Q: The target is a putative restriction endonuclease domain-containing protein from Planctomycetia.

Target sequence: MSTAPRYVPHYTIDDYRRWEGDWELIDGVPVSMSPSPLGPHERIVAELSRQMLNQLIENECDCRVYTNLDWIVSDDTVVRPDLMVVCGIQPDRHLERPPAVVVEVLSAATRQRDLTAKRAIYLERDVTRYLIVDPDDQTVRVVMKHGEQSFGAGESMVFDVDAGCRVEIQCGRLFA

Starting nanobody, numbered sequentially: EVQLVESGGGLVQAGGSLRLSCVASGITISGGLIAWYRQPPGNERDWVATILSGTIKYADSVKGRFTVSRDNAKNTLYLQMNSLEPEDTATYYCWDLRYDIWGQGTLVTVSS

In silico complex, binder last:
Amino acid sequence: MSTAPRYVPHYTIDDYRRWEGDWELIDGVPVSMSPSPLGPHERIVAELSRQMLNQLIENECDCRVYTNLDWIVSDDTVVRPDLMVVCGIQPDRHLERPPAVVVEVLSAATRQRDLTAKRAIYLERDVTRYLIVDPDDQTVRVVMKHGEQSFGAGESMVFDVDAGCRVEIQCGRLFA
Amino acid sequence: EVQLVESGGGLVQAGGSLRLSCVASGITISGGLIAWYRQPPGNERDWVATILSGTIKYADSVKGRFTVSRDNAKNTLYLQMNSLEPEDTATYYCWDLRYDIWGQGTLVTVSS
Repeated sequence: MSTAPRYVPHYTIDDYRRWEGDWELIDGVPVSMSPSPLGPHERIVAELSRQMLNQLIENECDCRVYTNLDWIVSDDTVVRPDLMVVCGIQPDRHLERPPAVVVEVLSAATRQRDLTAKRAIYLERDVTRYLIVDPDDQTVRVVMKHGEQSFGAGESMVFDVDAGCRVEIQCGRLFA
Repeated sequence: EVQLVESGGGLVQAGGSLRLSCVASGITISGGLIAWYRQPPGNERDWVATILSGTIKYADSVKGRFTVSRDNAKNTLYLQMNSLEPEDTATYYCWDLRYDIWGQGTLVTVSS
């Protein structure tokens, strides 16, 4: 019916704190989060959390894994990644500084945002490793400031979460 | 399944008041960002007001004259329009961000 631009006013963290429901705030624009995660998505997040947490504990790393925790990036940007790894000082409430690792598991509803706006936010704000898990082609992309690598289900990937804190992720188990 | 239906438009004299309604079905009004827009004759749609979880924002041209409210039991959003001016003449639409859907609109004509 209409071809007019869809204007939405600029919102801030003060507004966000008053909202009910599951939302992100991207450069002042509210983004609704789906309340109904699908089984495959949740299995991937759970398995990745298990692999990372077990190795972080085994290697005595000063890092923890969070799922569905808000990261307050700025006065007008709040994200809630599928998974974050935070090293050093741990948040008692919401994260207010960059995590070492961010993971997003792609879905039809989030694909464009995860590959564009969120990728830009994460790289611009000093996230060391941004992992993009694609259930459709069963790949994991590791995005860094200086490049990216893609891993298939038959591969494992090794990287440092923090200085001296290495993890190895069995990519195929994420899609089992 | 998701539907927005506006009503309450009509002819009113300058300085008068009208209350518009936007009835939602298939979604709950309180669960999302809902906005009022208006399209003056021969012009593009202009943003009027937005409500998200009790946070309400207004366009400068309507601040102080228009008020958004809602009735959760009736799943209805209201736009109370006071001190109407001829420049407020437009078809008024409600819009939901989550589903990117519009109602069919309701015509408001303000005569001088």

All structures and binding effects here are computed, with none measured by experiment. What happens with asparagine in place of the binder's Tyr99?

A: The candidate ranks worse, so the starting design remains the incumbent. Tyr99, in CDR3, has no consistent contact with the target, and the candidate cannot be placed reliably, so contacts do not explain the loss.

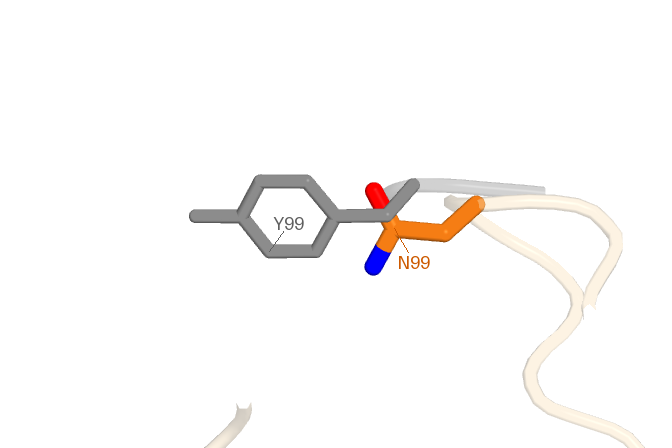
Asparagine (orange) in place of Tyr99 (gray), with no target residues, otherwise blue, near enough to show. Only one of the repeated predictions is pictured each time, with dashes for its possible hydrogen bonds; the description keeps to bonds found in a majority of the models.

Q: What about serine in place of Gly32, isoleucine in place of Leu52 and valine in place of Arg98?

A: This candidate comes out ahead in the prediction and becomes the incumbent. In CDR2, Ile52 keeps leucine's contacts with target Trp19, Trp23 and Pro30 and adds Tyr11. In CDR3, Val98 rests against target Trp23 and Ser32, where arginine only grazes Ser32. Binder position 32, in CDR1, brushes target Trp23 either way. Binder Thr55 gains a hydrogen bond to target Trp19, while binder Trp95 loses target Val8. Better nonpolar packing may be responsible, but no single substitution can take the credit.

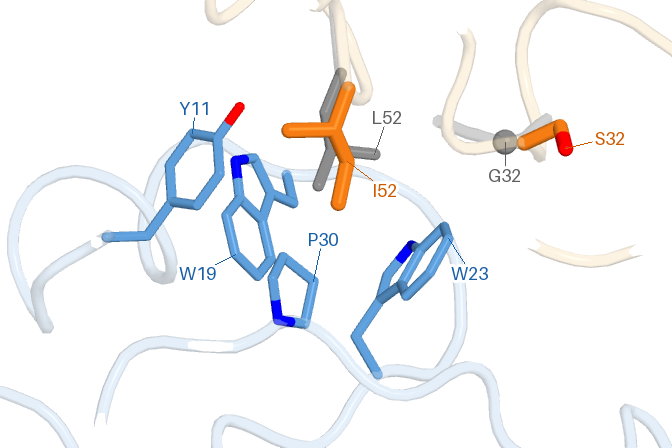
Isoleucine in place of Leu52 and serine in place of Gly32, with target Tyr11, Trp19, Trp23 and Pro30.

Q: And phenylalanine in place of Ile52?

A: Predicted affinity falls sharply, and Ile52 stays. There is no dependable model of this complex, but a phenyl ring may be too bulky for the space isoleucine fills among the target's rings.

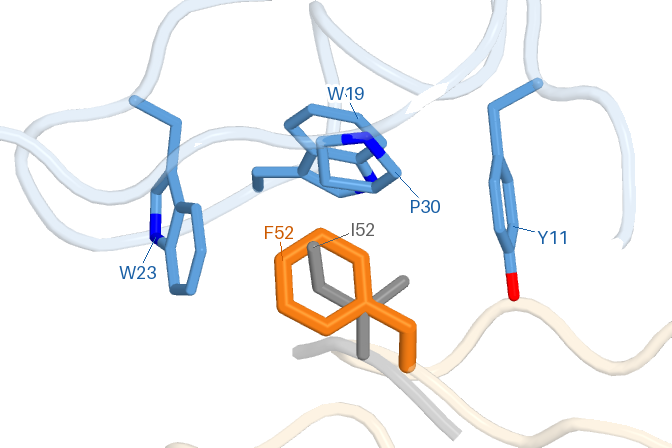
Phenylalanine in place of Ile52, with target Tyr11, Trp19, Trp23 and Pro30.

Q: How does lysine in place of Gly54 fare?

A: It is superior by the score and is carried forward. This CDR2 glycine has no lasting contact, whereas lysine forms a salt bridge with target Glu20. The new charge pair plausibly outweighs the one lost between binder Asp100 and target Arg6.

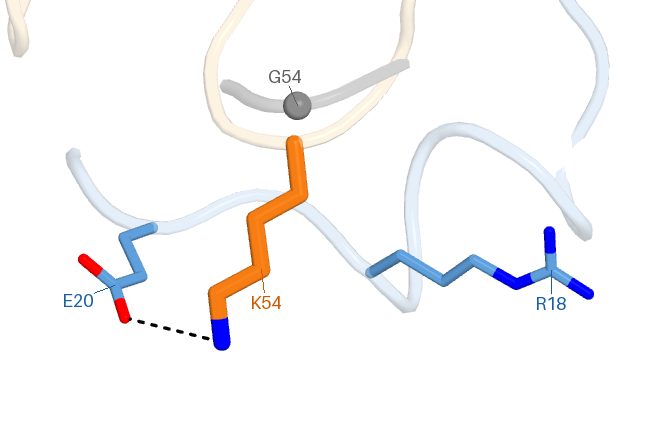
Lysine in place of Gly54, with target Arg18 and Glu20.

Q: What does isoleucine in place of Gly31 do?

A: It comes out behind in the prediction and is dropped. In CDR1, glycine skims target Trp23, while isoleucine lies against target Glu20 and Gly21. Binder Arg45 also meets target Ala4, and the Asp100 salt bridge returns. These gains leave the result unexplained, though a greasy side chain may be a poor neighbour for glutamate.

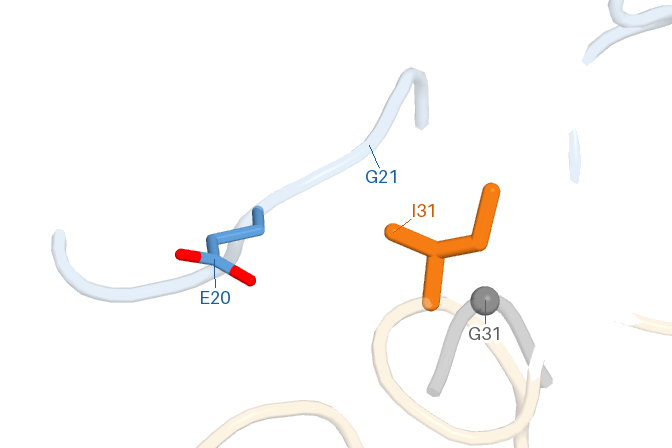
Isoleucine in place of Gly31, with target Glu20 and Gly21.

Q: And asparagine in place of Lys57?

A: By the model, it is less likely to bind than the incumbent. Lys57, in CDR2, lies along target Pro9 and Tyr11 and forms a salt bridge with Asp15. Asparagine keeps only Pro9, probably because it lacks both reach and charge. Binder Val98 also loses target Trp23.

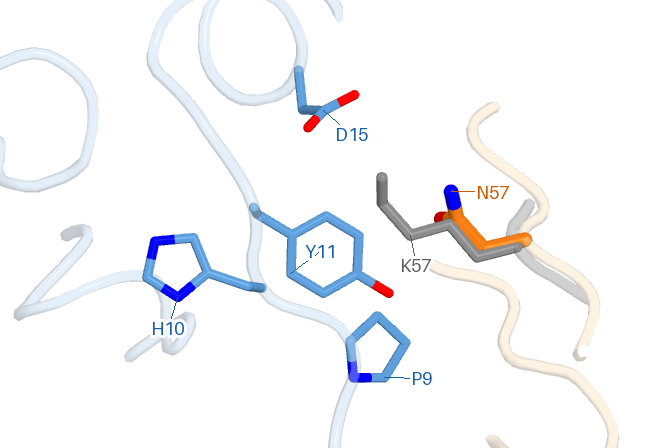
Asparagine in place of Lys57, with target Pro9, Tyr11 and Asp15.

Q: What about tyrosine in place of Leu33?

A: It ranks worse, so leucine stays. Both residues touch target Trp23 and Pro30 from CDR1, and tyrosine adds Val8. Despite that extra contact, its large, polar-tipped ring may fit this patch less comfortably.

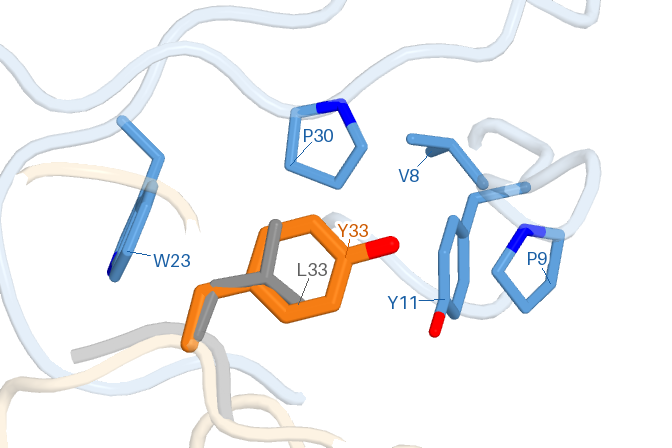
Tyrosine in place of Leu33, with target Val8, Trp23 and Pro30.

Q: How about serine in place of Lys54, serine in place of Thr55 and arginine in place of Val98?

A: Predicted affinity falls, and none is kept. Ser54 gives up the salt bridge to target Glu20 and merely grazes Arg18. Its CDR2 neighbour Ser55 retains the hydrogen bond to target Trp19 but loses Tyr11. Arg98 trades valine's packing against target Trp23 and Ser32 for a glancing contact with Ser32. Binder Asp100 regains its salt bridge to target Arg6, but the losses, which cannot be separated here, seem to matter more.

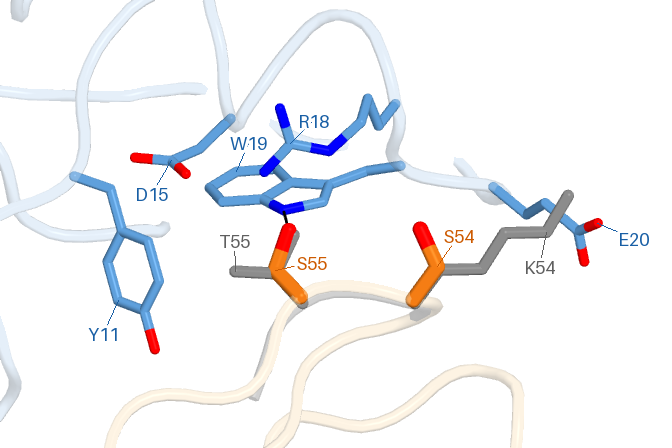
Serine in place of both Lys54 and Thr55, with target Tyr11, Arg18, Trp19 and Glu20.

Q: What happens with tyrosine in place of Lys57?

A: The candidate is far inferior to the incumbent by the score. Tyrosine keeps target Tyr11 and hydrogen-bonds to Asp15 and Trp19, but loses Pro9 and the salt bridge. Binder Thr50, Thr55 and Val98 also lose their links to target Pro9, Trp19 and Trp23, respectively, suggesting that the ring unsettles the wider interface.

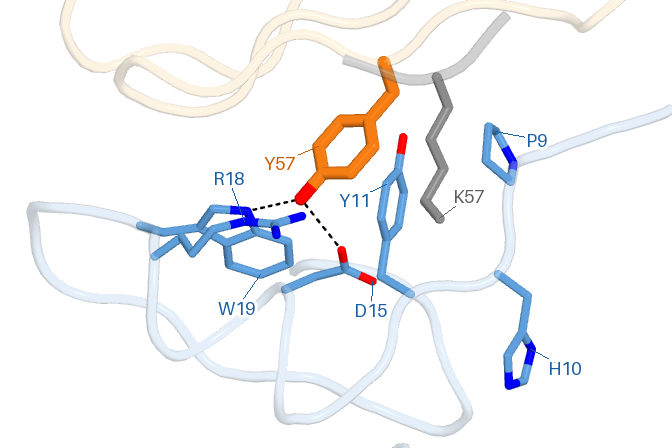
Tyrosine in place of Lys57, with target Pro9, Tyr11, Asp15 and Trp19.

Q: And proline in place of Thr55?

A: It ranks far worse and is discarded. No trustworthy arrangement emerges. Threonine touches target Tyr11 and hydrogen-bonds to Trp19, whereas proline has no hydroxyl and may distort CDR2.

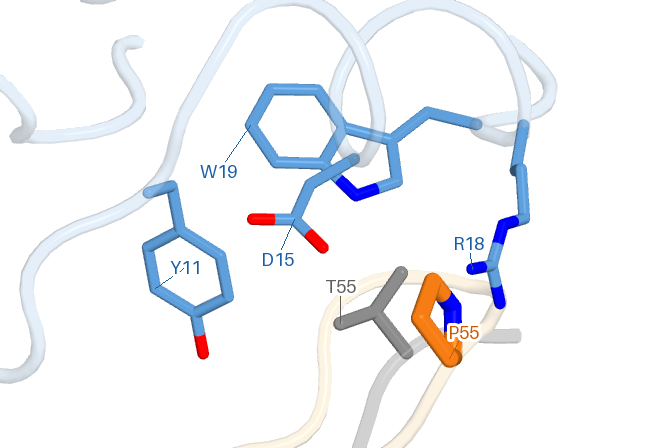
Proline in place of Thr55, with target Tyr11 and Trp19.

Q: What about proline in place of the binder's Ser32, valine in place of Ile52 and threonine in place of Ile101?

A: Together they come out far behind the incumbent in the prediction, with the binder's placement uncertain. In the incumbent, Ser32 only brushes target Trp23, and Ile101 in CDR3 has no regular contact. Valine might underfill the space Ile52 occupies, or proline might bend CDR1, but the cause is not isolated.

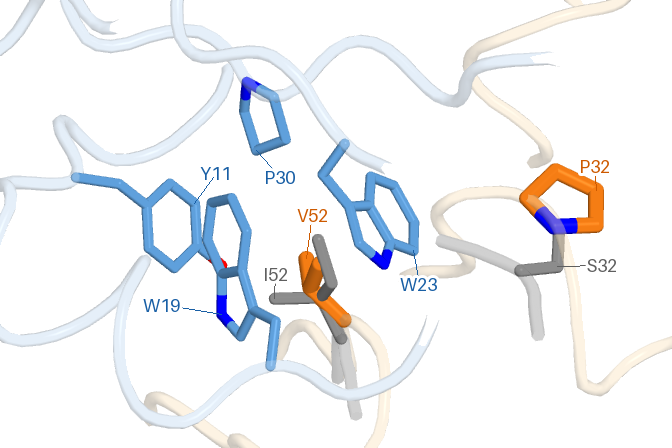
Valine in place of Ile52 and proline in place of Ser32, with target Tyr11, Trp19, Trp23 and Pro30.

Q: How does glutamine in place of Leu97 do?

A: Predicted affinity rises, making this the incumbent. In CDR3, leucine scarcely reaches target Val8, while glutamine hydrogen-bonds to the backbone of target Pro30. An amide may be more useful here than a loosely packed hydrocarbon, even though binder Val98 loses target Trp23.

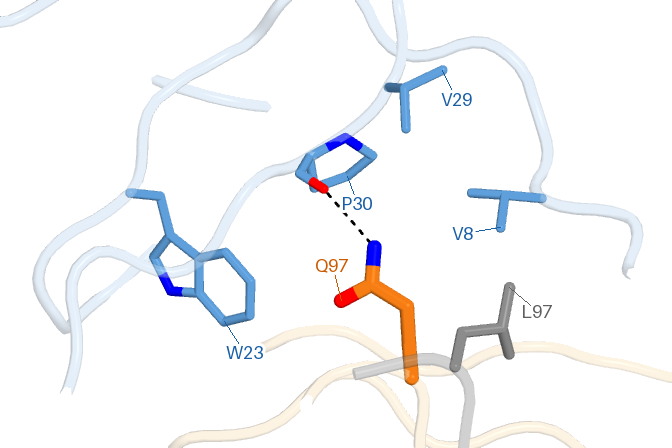
Glutamine in place of Leu97, with target Val8, Trp23 and Pro30.

Q: And proline in place of Lys57?

A: The model makes binding much less likely, so lysine stays. The complex is too uncertain to interpret, but proline cannot supply lysine's salt bridge to target Asp15 and may disrupt the local backbone.

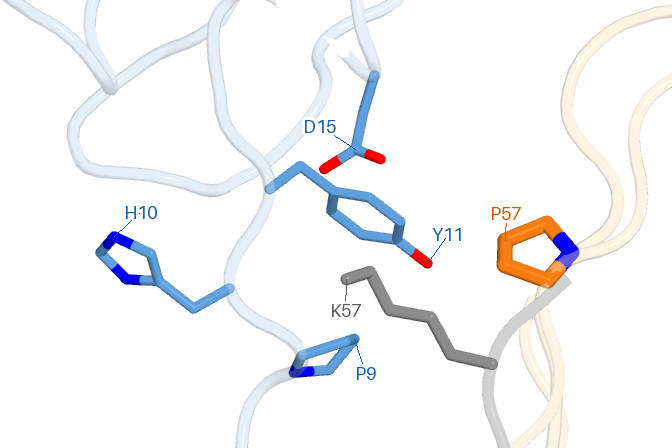
Proline in place of Lys57, with target Pro9, Tyr11 and Asp15.

Q: What does valine in place of Leu33 do?

A: It ranks better and is adopted. Valine meets target Trp23 and Pro30, as leucine does. Binder Asp100 gains a hydrogen bond to target Thr3, while binder Thr55 loses target Tyr11, Lys57 loses target Pro9, and Gln97 loses its backbone hydrogen bond. These changes offer no clear explanation, though a smaller side chain may let the surfaces settle together differently.

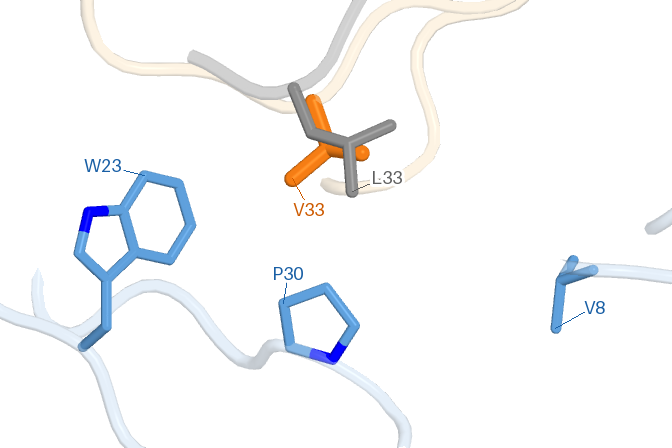
Valine in place of Leu33, with target Val8, Trp23 and Pro30.

Q: How does proline in place of Thr55 fare on this incumbent?

A: Predicted affinity falls steeply, and threonine stays. Proline sits against target Arg18 and Trp19, but the hydrogen bond to Trp19 disappears, and binder Thr50 loses target Pro9. The new packing apparently cannot compensate.

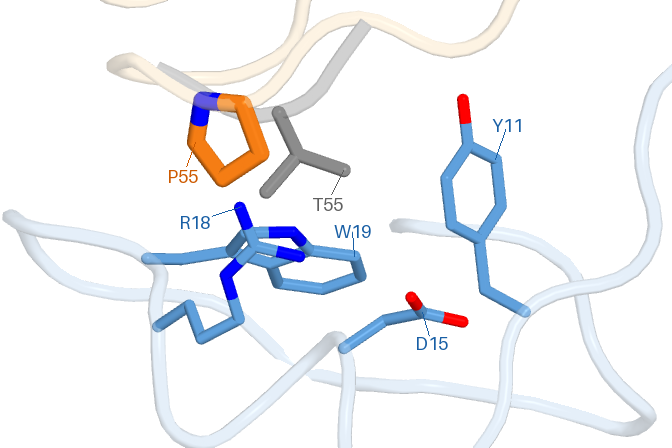
Proline in place of Thr55, with target Arg18 and Trp19.

Q: And leucine in place of Lys57?

A: It is far inferior by the score and is not kept. Leucine keeps target Tyr11 and adds Pro9 but cannot pair with Asp15. Every replacement tried here removes the positive charge and ranks worse, which points to the salt bridge.

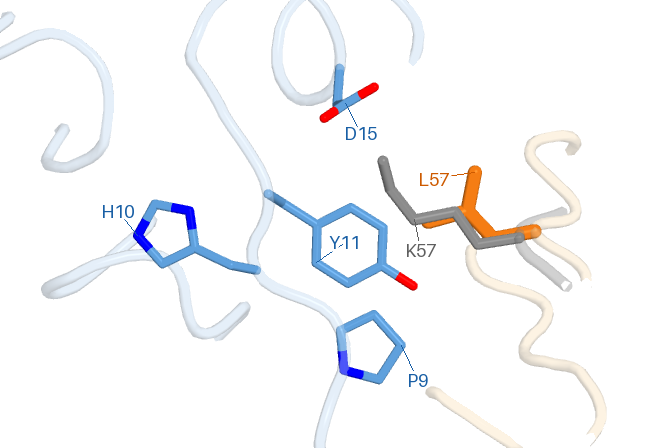
Leucine in place of Lys57, with target Pro9, Tyr11 and Asp15.

Q: Which design is best overall?

A: The incumbent carrying Ser32, Val33, Ile52, Lys54, Gln97 and Val98 ranks far better than the start, and its interface is predicted with confidence.

Final sequence: EVQLVESGGGLVQAGGSLRLSCVASGITISGSVIAWYRQPPGNERDWVATIISKTIKYADSVKGRFTVSRDNAKNTLYLQMNSLEPEDTATYYCWDQVYDIWGQGTLVTVSS

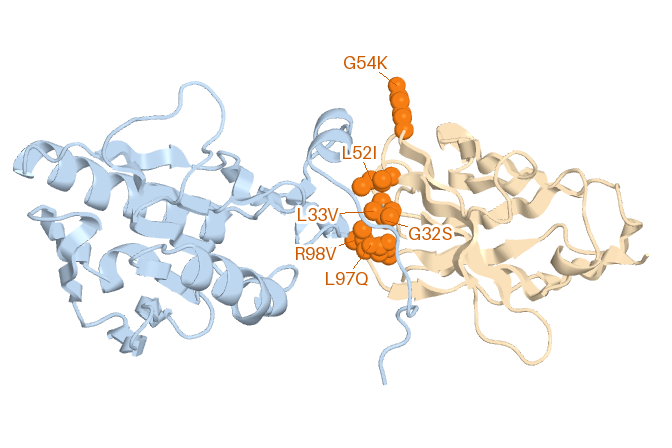
The final complex, with the target pale blue, the binder pale orange and the substituted side chains as orange spheres.

Q: What does this target want from a binder?

A: The predictions favor compact nonpolar side chains against the target's rings: Ile52 among Tyr11, Trp19, Trp23 and Pro30, with Val33 and Val98 beside Trp23. The gain from Ile52 and Val98 is seen only in combination. Around that patch, they favor lysines at binder positions 54 and 57, paired with target Glu20 and Asp15, and a small hydroxyl-bearing residue, Thr55, bonded to target Trp19. Glutamine is preferred to leucine at 97, although its hydrogen bond does not persist.

Unchanged binder residues complete the modelled interface. Ser53 bonds to the backbone of target Glu20, Glu44 pairs with target Arg6, and the aromatic Tyr37, Trp47, Trp95 and Trp102 line the target's stretch from Thr3 to Pro9.

The predictions disfavor the aromatic rings tried at binder positions 33 and 52, isoleucine at 31, proline at 55, uncharged residues at 57 and asparagine at 99. Fit and matched charges appear to count for more than simply adding contacts.